User: The target is the auto-transporter adhesin head GIN domain-containing protein from Clostridium, and the starting design is a 73-residue minibinder.

Target: MKKIFTILSALLLLSFSMNNLTVNARTLNIQLSEGIYNIRDLKLMENTTYNIQNTSAGINLMIRMDGQQEVMESHRLLENSPKYNIGPLKYVDRIVILGPGTVTITE

Starting design: DKIIAILTILLQIAQKIRDQKQKGKKLSEFISEDRLKELVDFALDRFKELAGNPEIGSLMNEIRTTYDEIMNN

The two are predicted to dock like this:
């Protein structure tokens, strides 16, 4: 009787913990092809640094510019590139992806 | 239409750099002649086979002209 109550209590605690982890366990993985993107449409956060890499064949160029069209950073992403830091971002920024492949933004 | 939008933005960036250089303004390390060369060279090579399209070709020529003005003062 005491052992079954202890087991049920542990299962309830595990269910609560798993529910919280499931809600917060999402890993950011955004794949972008050639185009022009704003930060809010990508669901990225202001004042935050992210990583970008080219996970595809071909060479891609990434450009981030501010609301005055000043180039804030650019990255030449070779095939299967390492990750490069980008940001911190501002909501007024735009990201331009140029090239035949796709690039991946992660946290 | 994405290509035209990208080339239009690149032209606007180049025109801004040219105007700032003509005014003697010091550019930040994120906006330099070397970065502009990289952007222009990549974009013109990327779309070179589309230069026969009048709108695309015109944008590419304006970008090239603006770049030459920046580099030749």
């Amino acid at each position: 009787m005491k052992k079954i109550f202890t087991i049920l209590s542990a299962l309830l605690l595990l269910s609560f913990s798993m529910n919280n982890l499931t809600v917060n366990a999402r890993t950011l993985n955004i794949q972008l092809s050639e185009g022009i993107y704003n930060i809010r449409d990508l669901k990225l956060m202001e004042n935050t640094t992210y990583n970008i890499q080219n996970t595809s064949a071909g060479i891609n160029l990434m450009i981030r510019m501010d609301g005055q069209q000043e180039v804030m950073e650019s990255h030449r992403l070779l095939e299967n590139s390492p990750k490069y830091n980008i940001g911190p971002l501002k909501y007024v920024d735009r990201i331009v992806i140029l090239g035949p492949g796709t690039v991946t933004i992660t946290e | 239409d994405k290509i035209i939008a990208i080339l239009t933005i690149l032209l606007q960036i180049a025109q801004k750099i040219r105007d700032q250089k003509q005014k003697g303004k010091k550019l930040s390390e994120f906006i330099s002649e070397d970065r502009l060369k990289e952007l222009v060279d990549f974009a013109l090579d990327r779309f070179k086979e589309l230069a026969g399209n009048p709108e695309i070709g015109s944008l590419m020529n304006e970008i090239r002209t603006t770049y030459d003005e920046i580099m030749n003062n």

How does the binder sit?

Model: The structures and the direction of every binding change are computed predictions, unconfirmed by measurement. Two binder helices lie across the target's strands. On helix 1, I6, I9 and I13 cover target I36, M65 and V71, while Q12, K16 and Q20 make polar contacts with the target's Q68 to E70 loop. On helix 2, L39, F42 and F47 cover a hydrophobic patch around target L61, I63 and L98. At the rim, binder R35, E38 and R46 meet target S74, R76 and E34, respectively.

User: Call the best design so far the reference. What does the binder variant I31W+R46L do?

Model: I31, in the binder's loop, has no stable partner, while R46 forms a salt bridge with target E34 and rests against G99 and P100. The variant ranks far worse than the start and is dropped. It cannot be placed reliably on the target, so contacts cannot say which swap is responsible.

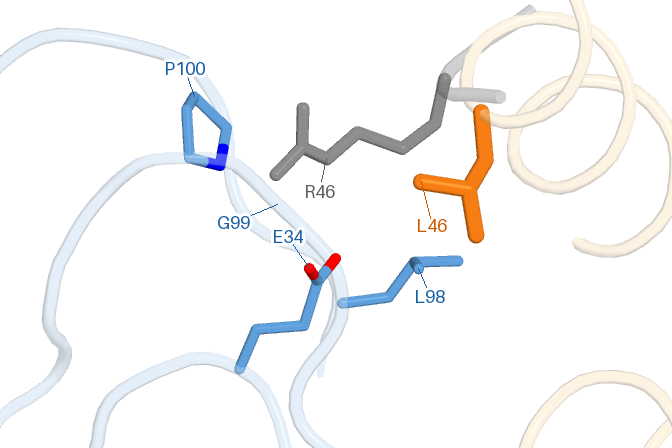
R46L overlaid on the reference pose, with the old side chain gray, the new one orange and target E34, L98, G99 and P100 blue. Throughout, dashed lines are the polar contacts of just the one model drawn; the discussion ignores those that don't recur across predictions.

User: What about I3A+I13V?

Model: Both are on helix 1, where I3 makes no lasting contact and I13 touches target M65 and V71. The pair ranks far better and becomes the reference. A3 stays free, V13 meets target M65 and Q69, and binder I6 gains target L98, although Q12 and K16 lose some packing. Smaller side chains may let the helix settle differently, but neither swap is tested alone.

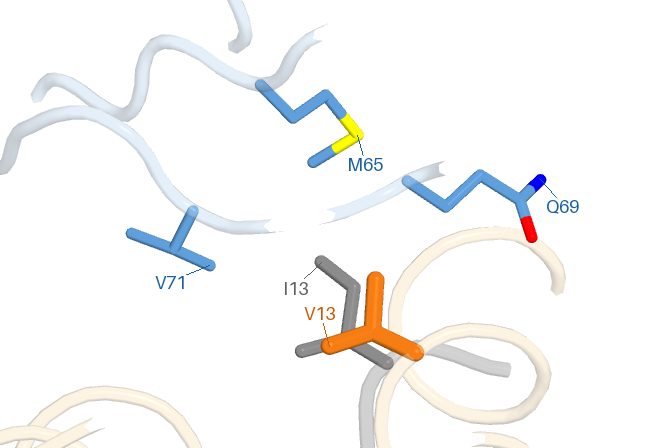
I13V beside target M65, Q69 and V71.

User: And I31L+F42W?

Model: In this reference I31 touches target V71, and F42 on helix 2 covers target I59, N60, L61 and L98. The variant is predicted to be very damaging. L31 keeps its partner, but W42 trades target L61 for R76, and binder V13 loses its packing. The larger ring may displace the binder, though the loop swap could contribute.

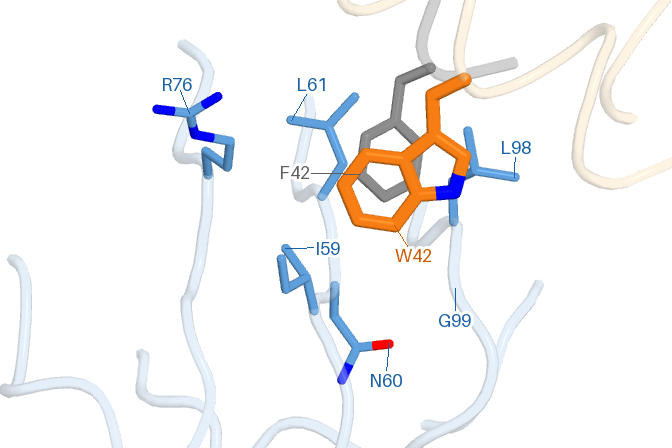
F42W among target I59, N60, L61, R76 and L98.

User: How does K16H+F30Y fare?

Model: K16 on helix 1 hydrogen-bonds to the backbone of target Q68, and loop residue F30 grazes target E70 and V71. This ranks far worse. Y30 leans on target E70, but H16 loses the hydrogen bond, and binder I31 and L39 lose target V71 and L61. Histidine probably lacks lysine's reach, although the effects are not separated.

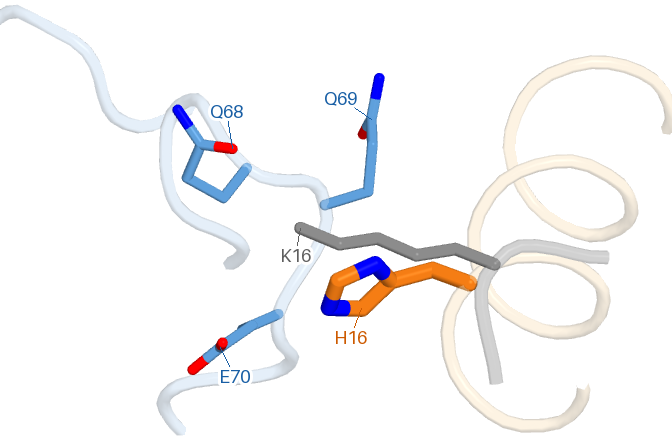
K16H near target Q68, Q69 and E70.

User: What happens with Q15E+R35Q?

Model: Q15 on helix 1 has no regular partner, and R35 on helix 2 hydrogen-bonds to target S74. Together the swaps are predicted to be strongly damaging. Q35 only brushes that serine and binder L39 loses target L61, while binder R46 gains contacts. The cause is unclear, and the added negative charge at binder position 15 cannot be excluded.

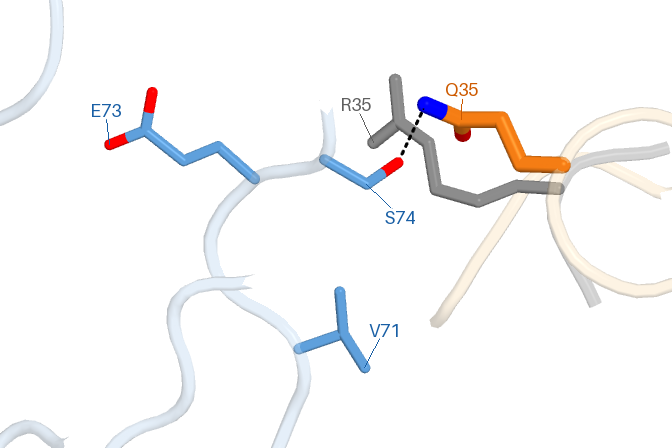
R35Q near target V71, E73 and S74.

User: And L39F+F47M?

Model: On helix 2, L39 sits against target L61 and I63, and F47 against target E34 and L98. The variant ranks far worse. F39 keeps the same partners, but M47 hardly reaches its own, and binder I6 loses target V96. Crowding at 39 or loss of the ring at 47 could each explain it.

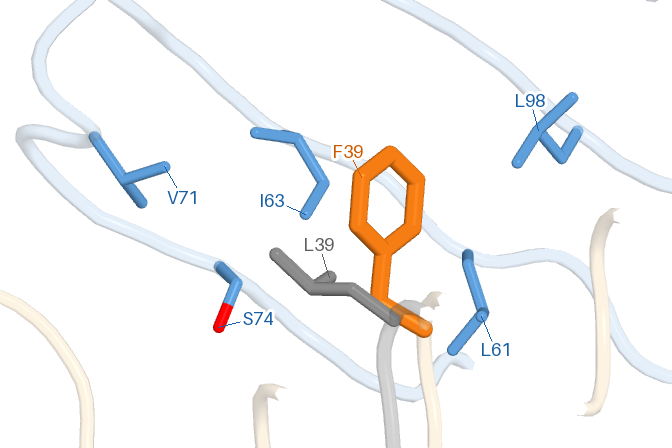
L39F among target L61, I63, V71, S74 and L98.

User: What does Q12A+F42V do?

Model: Q12 on helix 1 hydrogen-bonds to target Q69, and F42 spans target I59 to L61 and L98. The prediction is that this is very damaging. Alanine cannot make that bond, V42 retains only target L61 and L98, and binder I6 loses target V96 and L98. Both replacements seem too short to do the old jobs.

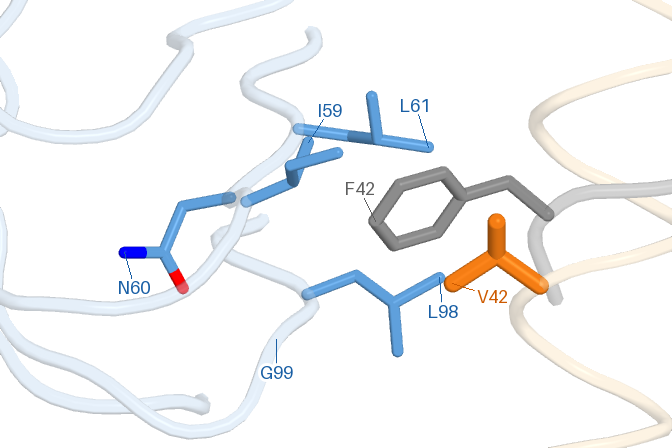
F42V with target I59, N60, L61, L98 and G99.

User: What about I9L alone?

Model: I9 on helix 1 lies against target I36 and M65. The swap is predicted to be advantageous and joins the reference. L9 keeps both partners and adds target Q69 and R94, while binder F42 picks up target R76. Leucine is the same size as isoleucine but branches farther from the backbone, which probably suits this surface.

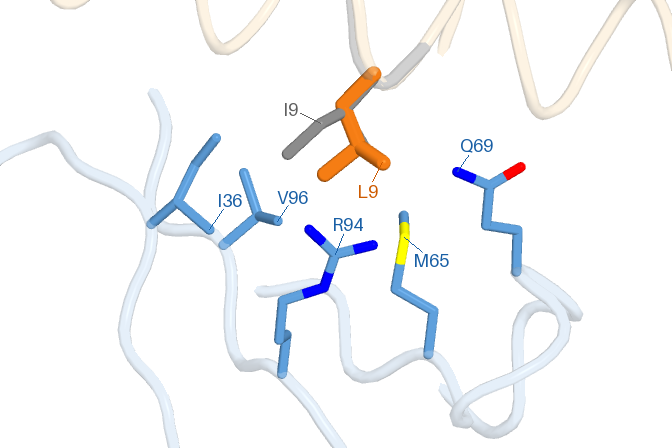
I9L among target I36, M65, Q69, R94 and V96.

User: How does L10K+E38K compare?

Model: L10 on helix 1 lightly touches target I63 and L98, and E38 on helix 2 forms a salt bridge with target R76. It ranks far worse, and no dependable pose emerges. Plausibly one lysine brings charge into a hydrophobic area while the other repels the target's arginine.

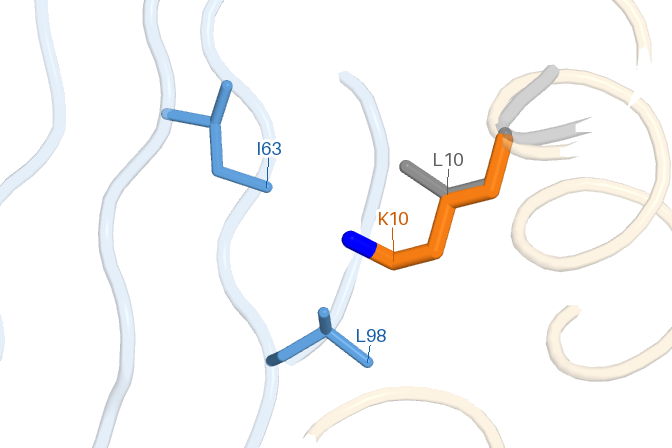
L10K overlaid on the reference pose, near target I63 and L98.

User: And Q12N+F42T?

Model: Q12 bonds to target Q69, and F42 now touches target I59, N60, L61, R76, L98 and G99. These swaps are predicted to be highly damaging. The shorter N12 loses the bond, and T42 keeps only target L98. A small polar side chain likely leaves the patch uncovered, though position 12 may share the blame.

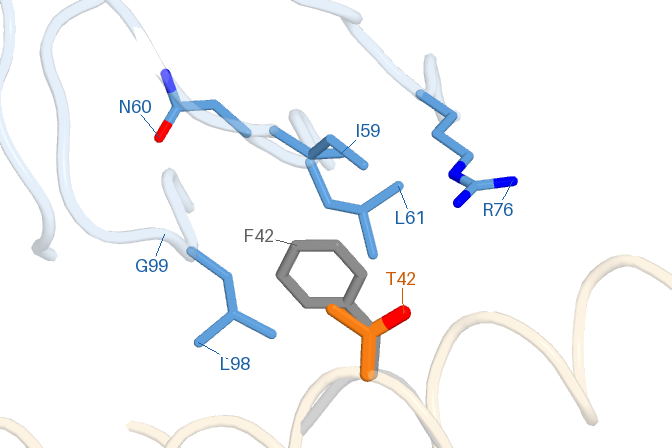
F42T with target I59, N60, L61, R76, L98 and G99.

User: What comes of K16H+R35H?

Model: K16 and R35 hydrogen-bond to target Q68 and S74, respectively. The variant ranks far worse than the reference. Both histidines merely skim the target and neither bond survives, suggesting that these rim positions suit longer, flexible side chains.

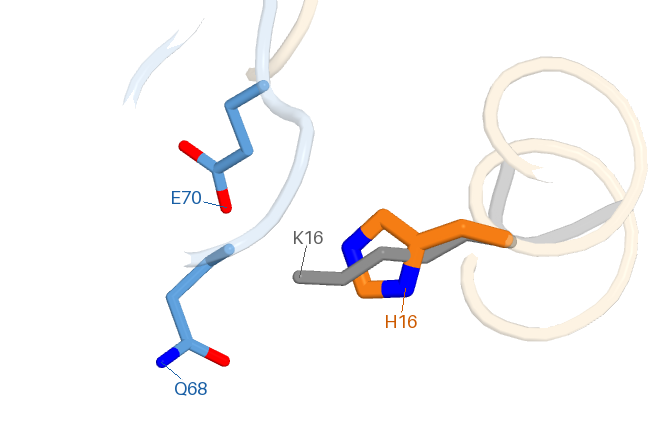
K16H beside target Q68 and E70.

User: What about K21V+L39I?

Model: K21 on helix 1 has no consistent target contact, and L39 touches target L61 and I63. This ranks better, so both swaps are carried forward. V21 stays out of the interface, I39 meets target I63 and V71, and binder R35 adds packing against target S74. Isoleucine's shape may fit better here, but an indirect effect of V21 remains possible.

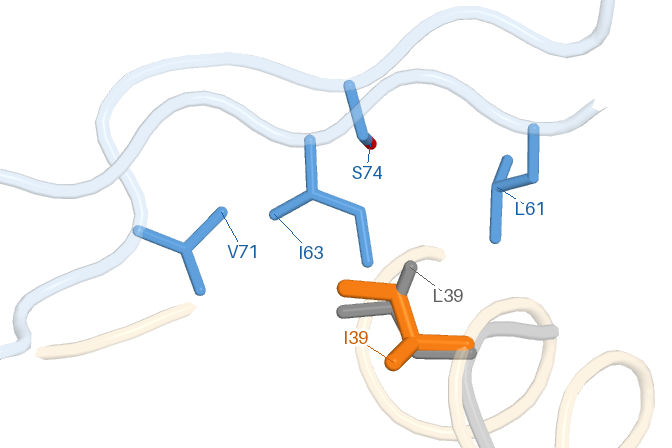
L39I among target L61, I63, V71 and S74.

User: And R35G+F42P?

Model: R35 bonds to and rests on target S74, while F42 covers the patch around target L61 and L98. The pair is predicted to be severely damaging, and its placement is uncertain. Glycine and proline both tend to destabilize helices, so helix 2 may lose its shape along with these side chains.

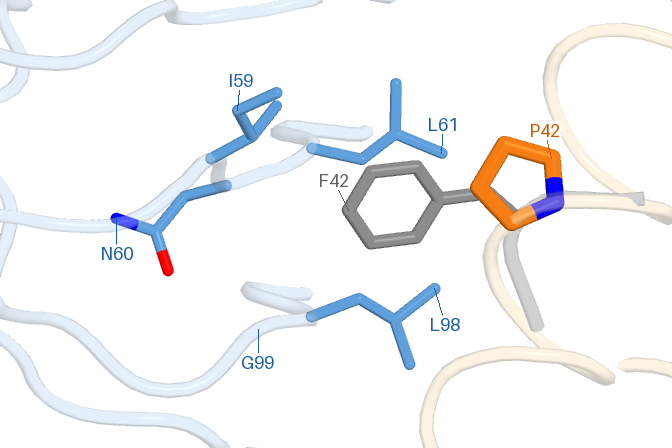
F42P overlaid on the reference pose, with target I59, N60, L61, L98 and G99.

User: What does R46N do?

Model: R46 pairs with the charge of target E34 and lies against G99 and P100. The swap is predicted to be tolerated, ranking about level, and the reference stays. N46 hydrogen-bonds to target E34 and the backbone of G99, which may compensate for the salt bridge.

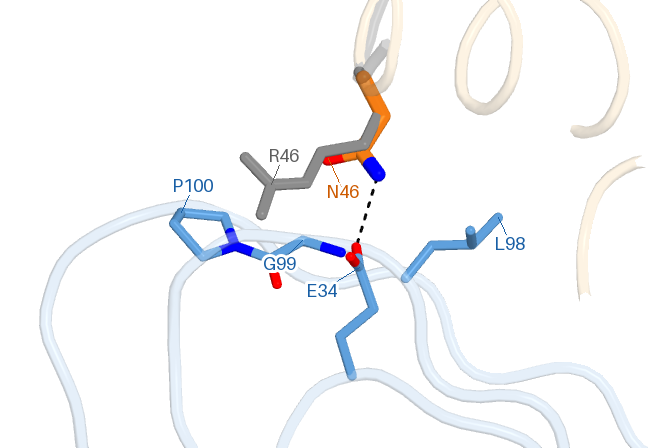
R46N near target E34, L98, G99 and P100.

User: And I39V?

Model: I39 contacts target I63 and V71. The variant ranks about the same and is not adopted. V39 keeps only target I63, while binder R35 gains target E73. Reaching target V71 from this position therefore seems dispensable.

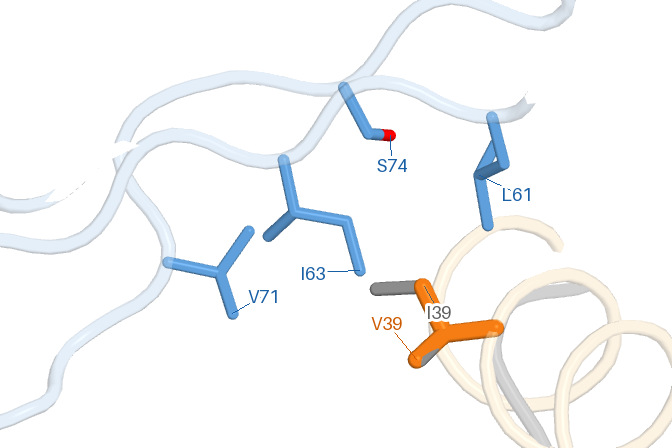
I39V with target L61, I63, V71 and S74.

User: How about K2T+R35Q?

Model: K2 on helix 1 hydrogen-bonds to the backbone of target E34, and R35 engages target S74. This is predicted to be tolerated, leaving the reference unchanged. T2 rests against target E34, and Q35 keeps the bond to target S74. Glutamine can apparently serve here, so the Q15E+R35Q result may reflect Q15E or the different background.

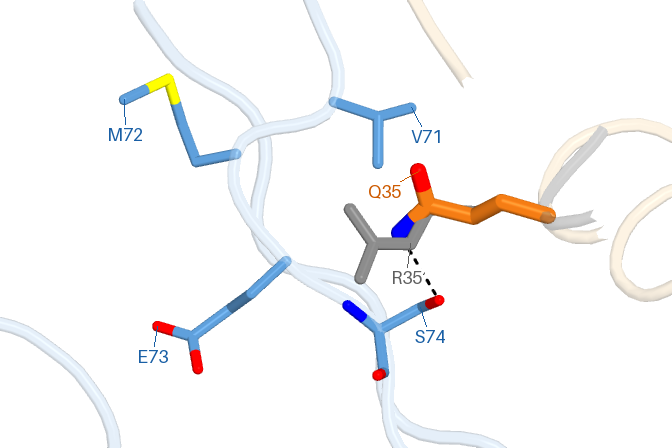
R35Q beside target V71, M72, E73 and S74.

User: What happens with F47I?

Model: F47 lies against target E34 and L98. The variant ranks worse. I47 makes no lasting contact, and binder K2 and Q12 lose their hydrogen bonds, despite some new packing elsewhere. Since this swap stands alone, it suggests that the ring's reach helps seat the binder.

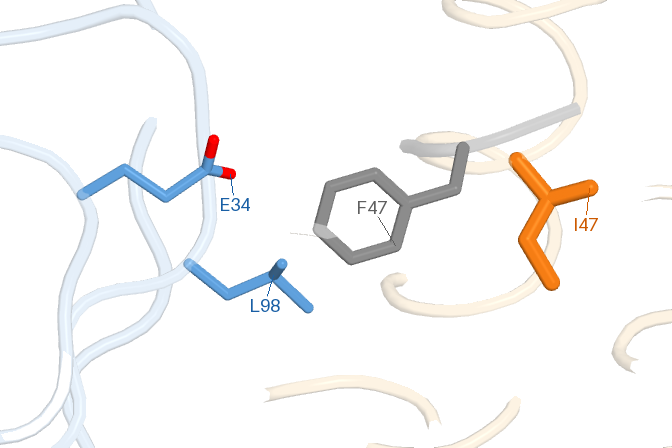
F47I near target E34 and L98.

User: And L9F+K16S?

Model: L9 touches target I36, M65 and Q69, and K16 bonds to the backbone of target Q68. The combination is predicted to be damaging. F9 trades target Q69 for V96, which binder I6 loses, and S16 has no stable partner. Serine is probably too short, and the ring may compete with I6.

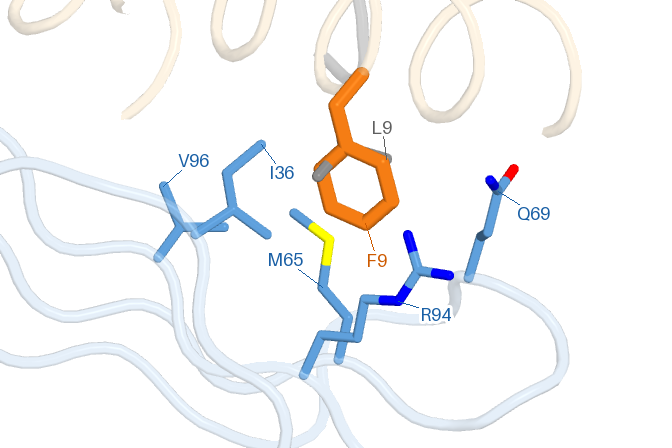
L9F among target I36, M65, Q69, R94 and V96.

User: Which design ranks best overall?

Model: The one carrying I3A+I9L+I13V+K21V+L39I, which ranks far better than the start and has a confidently predicted interface.

Its sequence: DKAIAILTLLLQVAQKIRDQVQKGKKLSEFISEDRLKEIVDFALDRFKELAGNPEIGSLMNEIRTTYDEIMNN

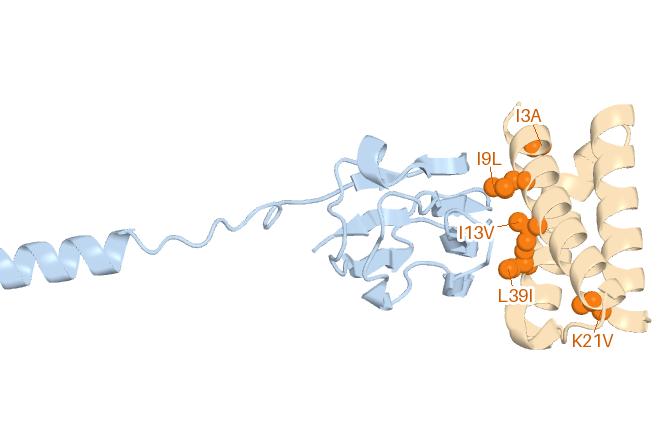
The whole final complex, with the target pale blue, the binder pale orange and side chains that differ from the start as orange spheres.

User: What does this target want from a binder?

Model: The predictions favor well-fitted hydrophobic side chains over the target's strands. On helix 1, that means I6 against target I36, V96 and L98, and L9 and V13 around target M65. On helix 2, it means isoleucine or valine at 39 against target I63, and phenylalanine at 42 and 47 around target L98. Every variant replacing F42 ranks far worse, although each carries a second swap.

At the rim, they favor polar side chains that reach their partners: binder Q12 to target Q69, K16 to the backbone of target Q68, and E38 beside target R76. Binder position 46 accepts arginine or asparagine, and 35 takes arginine or, in one setting, glutamine.

Judging mostly from paired swaps, the predictions disfavor shortening binder residues 12 or 16, adding bulk at 9, 39 or 42, removing either phenylalanine ring, placing lysine near the hydrophobic patch or target R76, and putting glycine or proline in helix 2.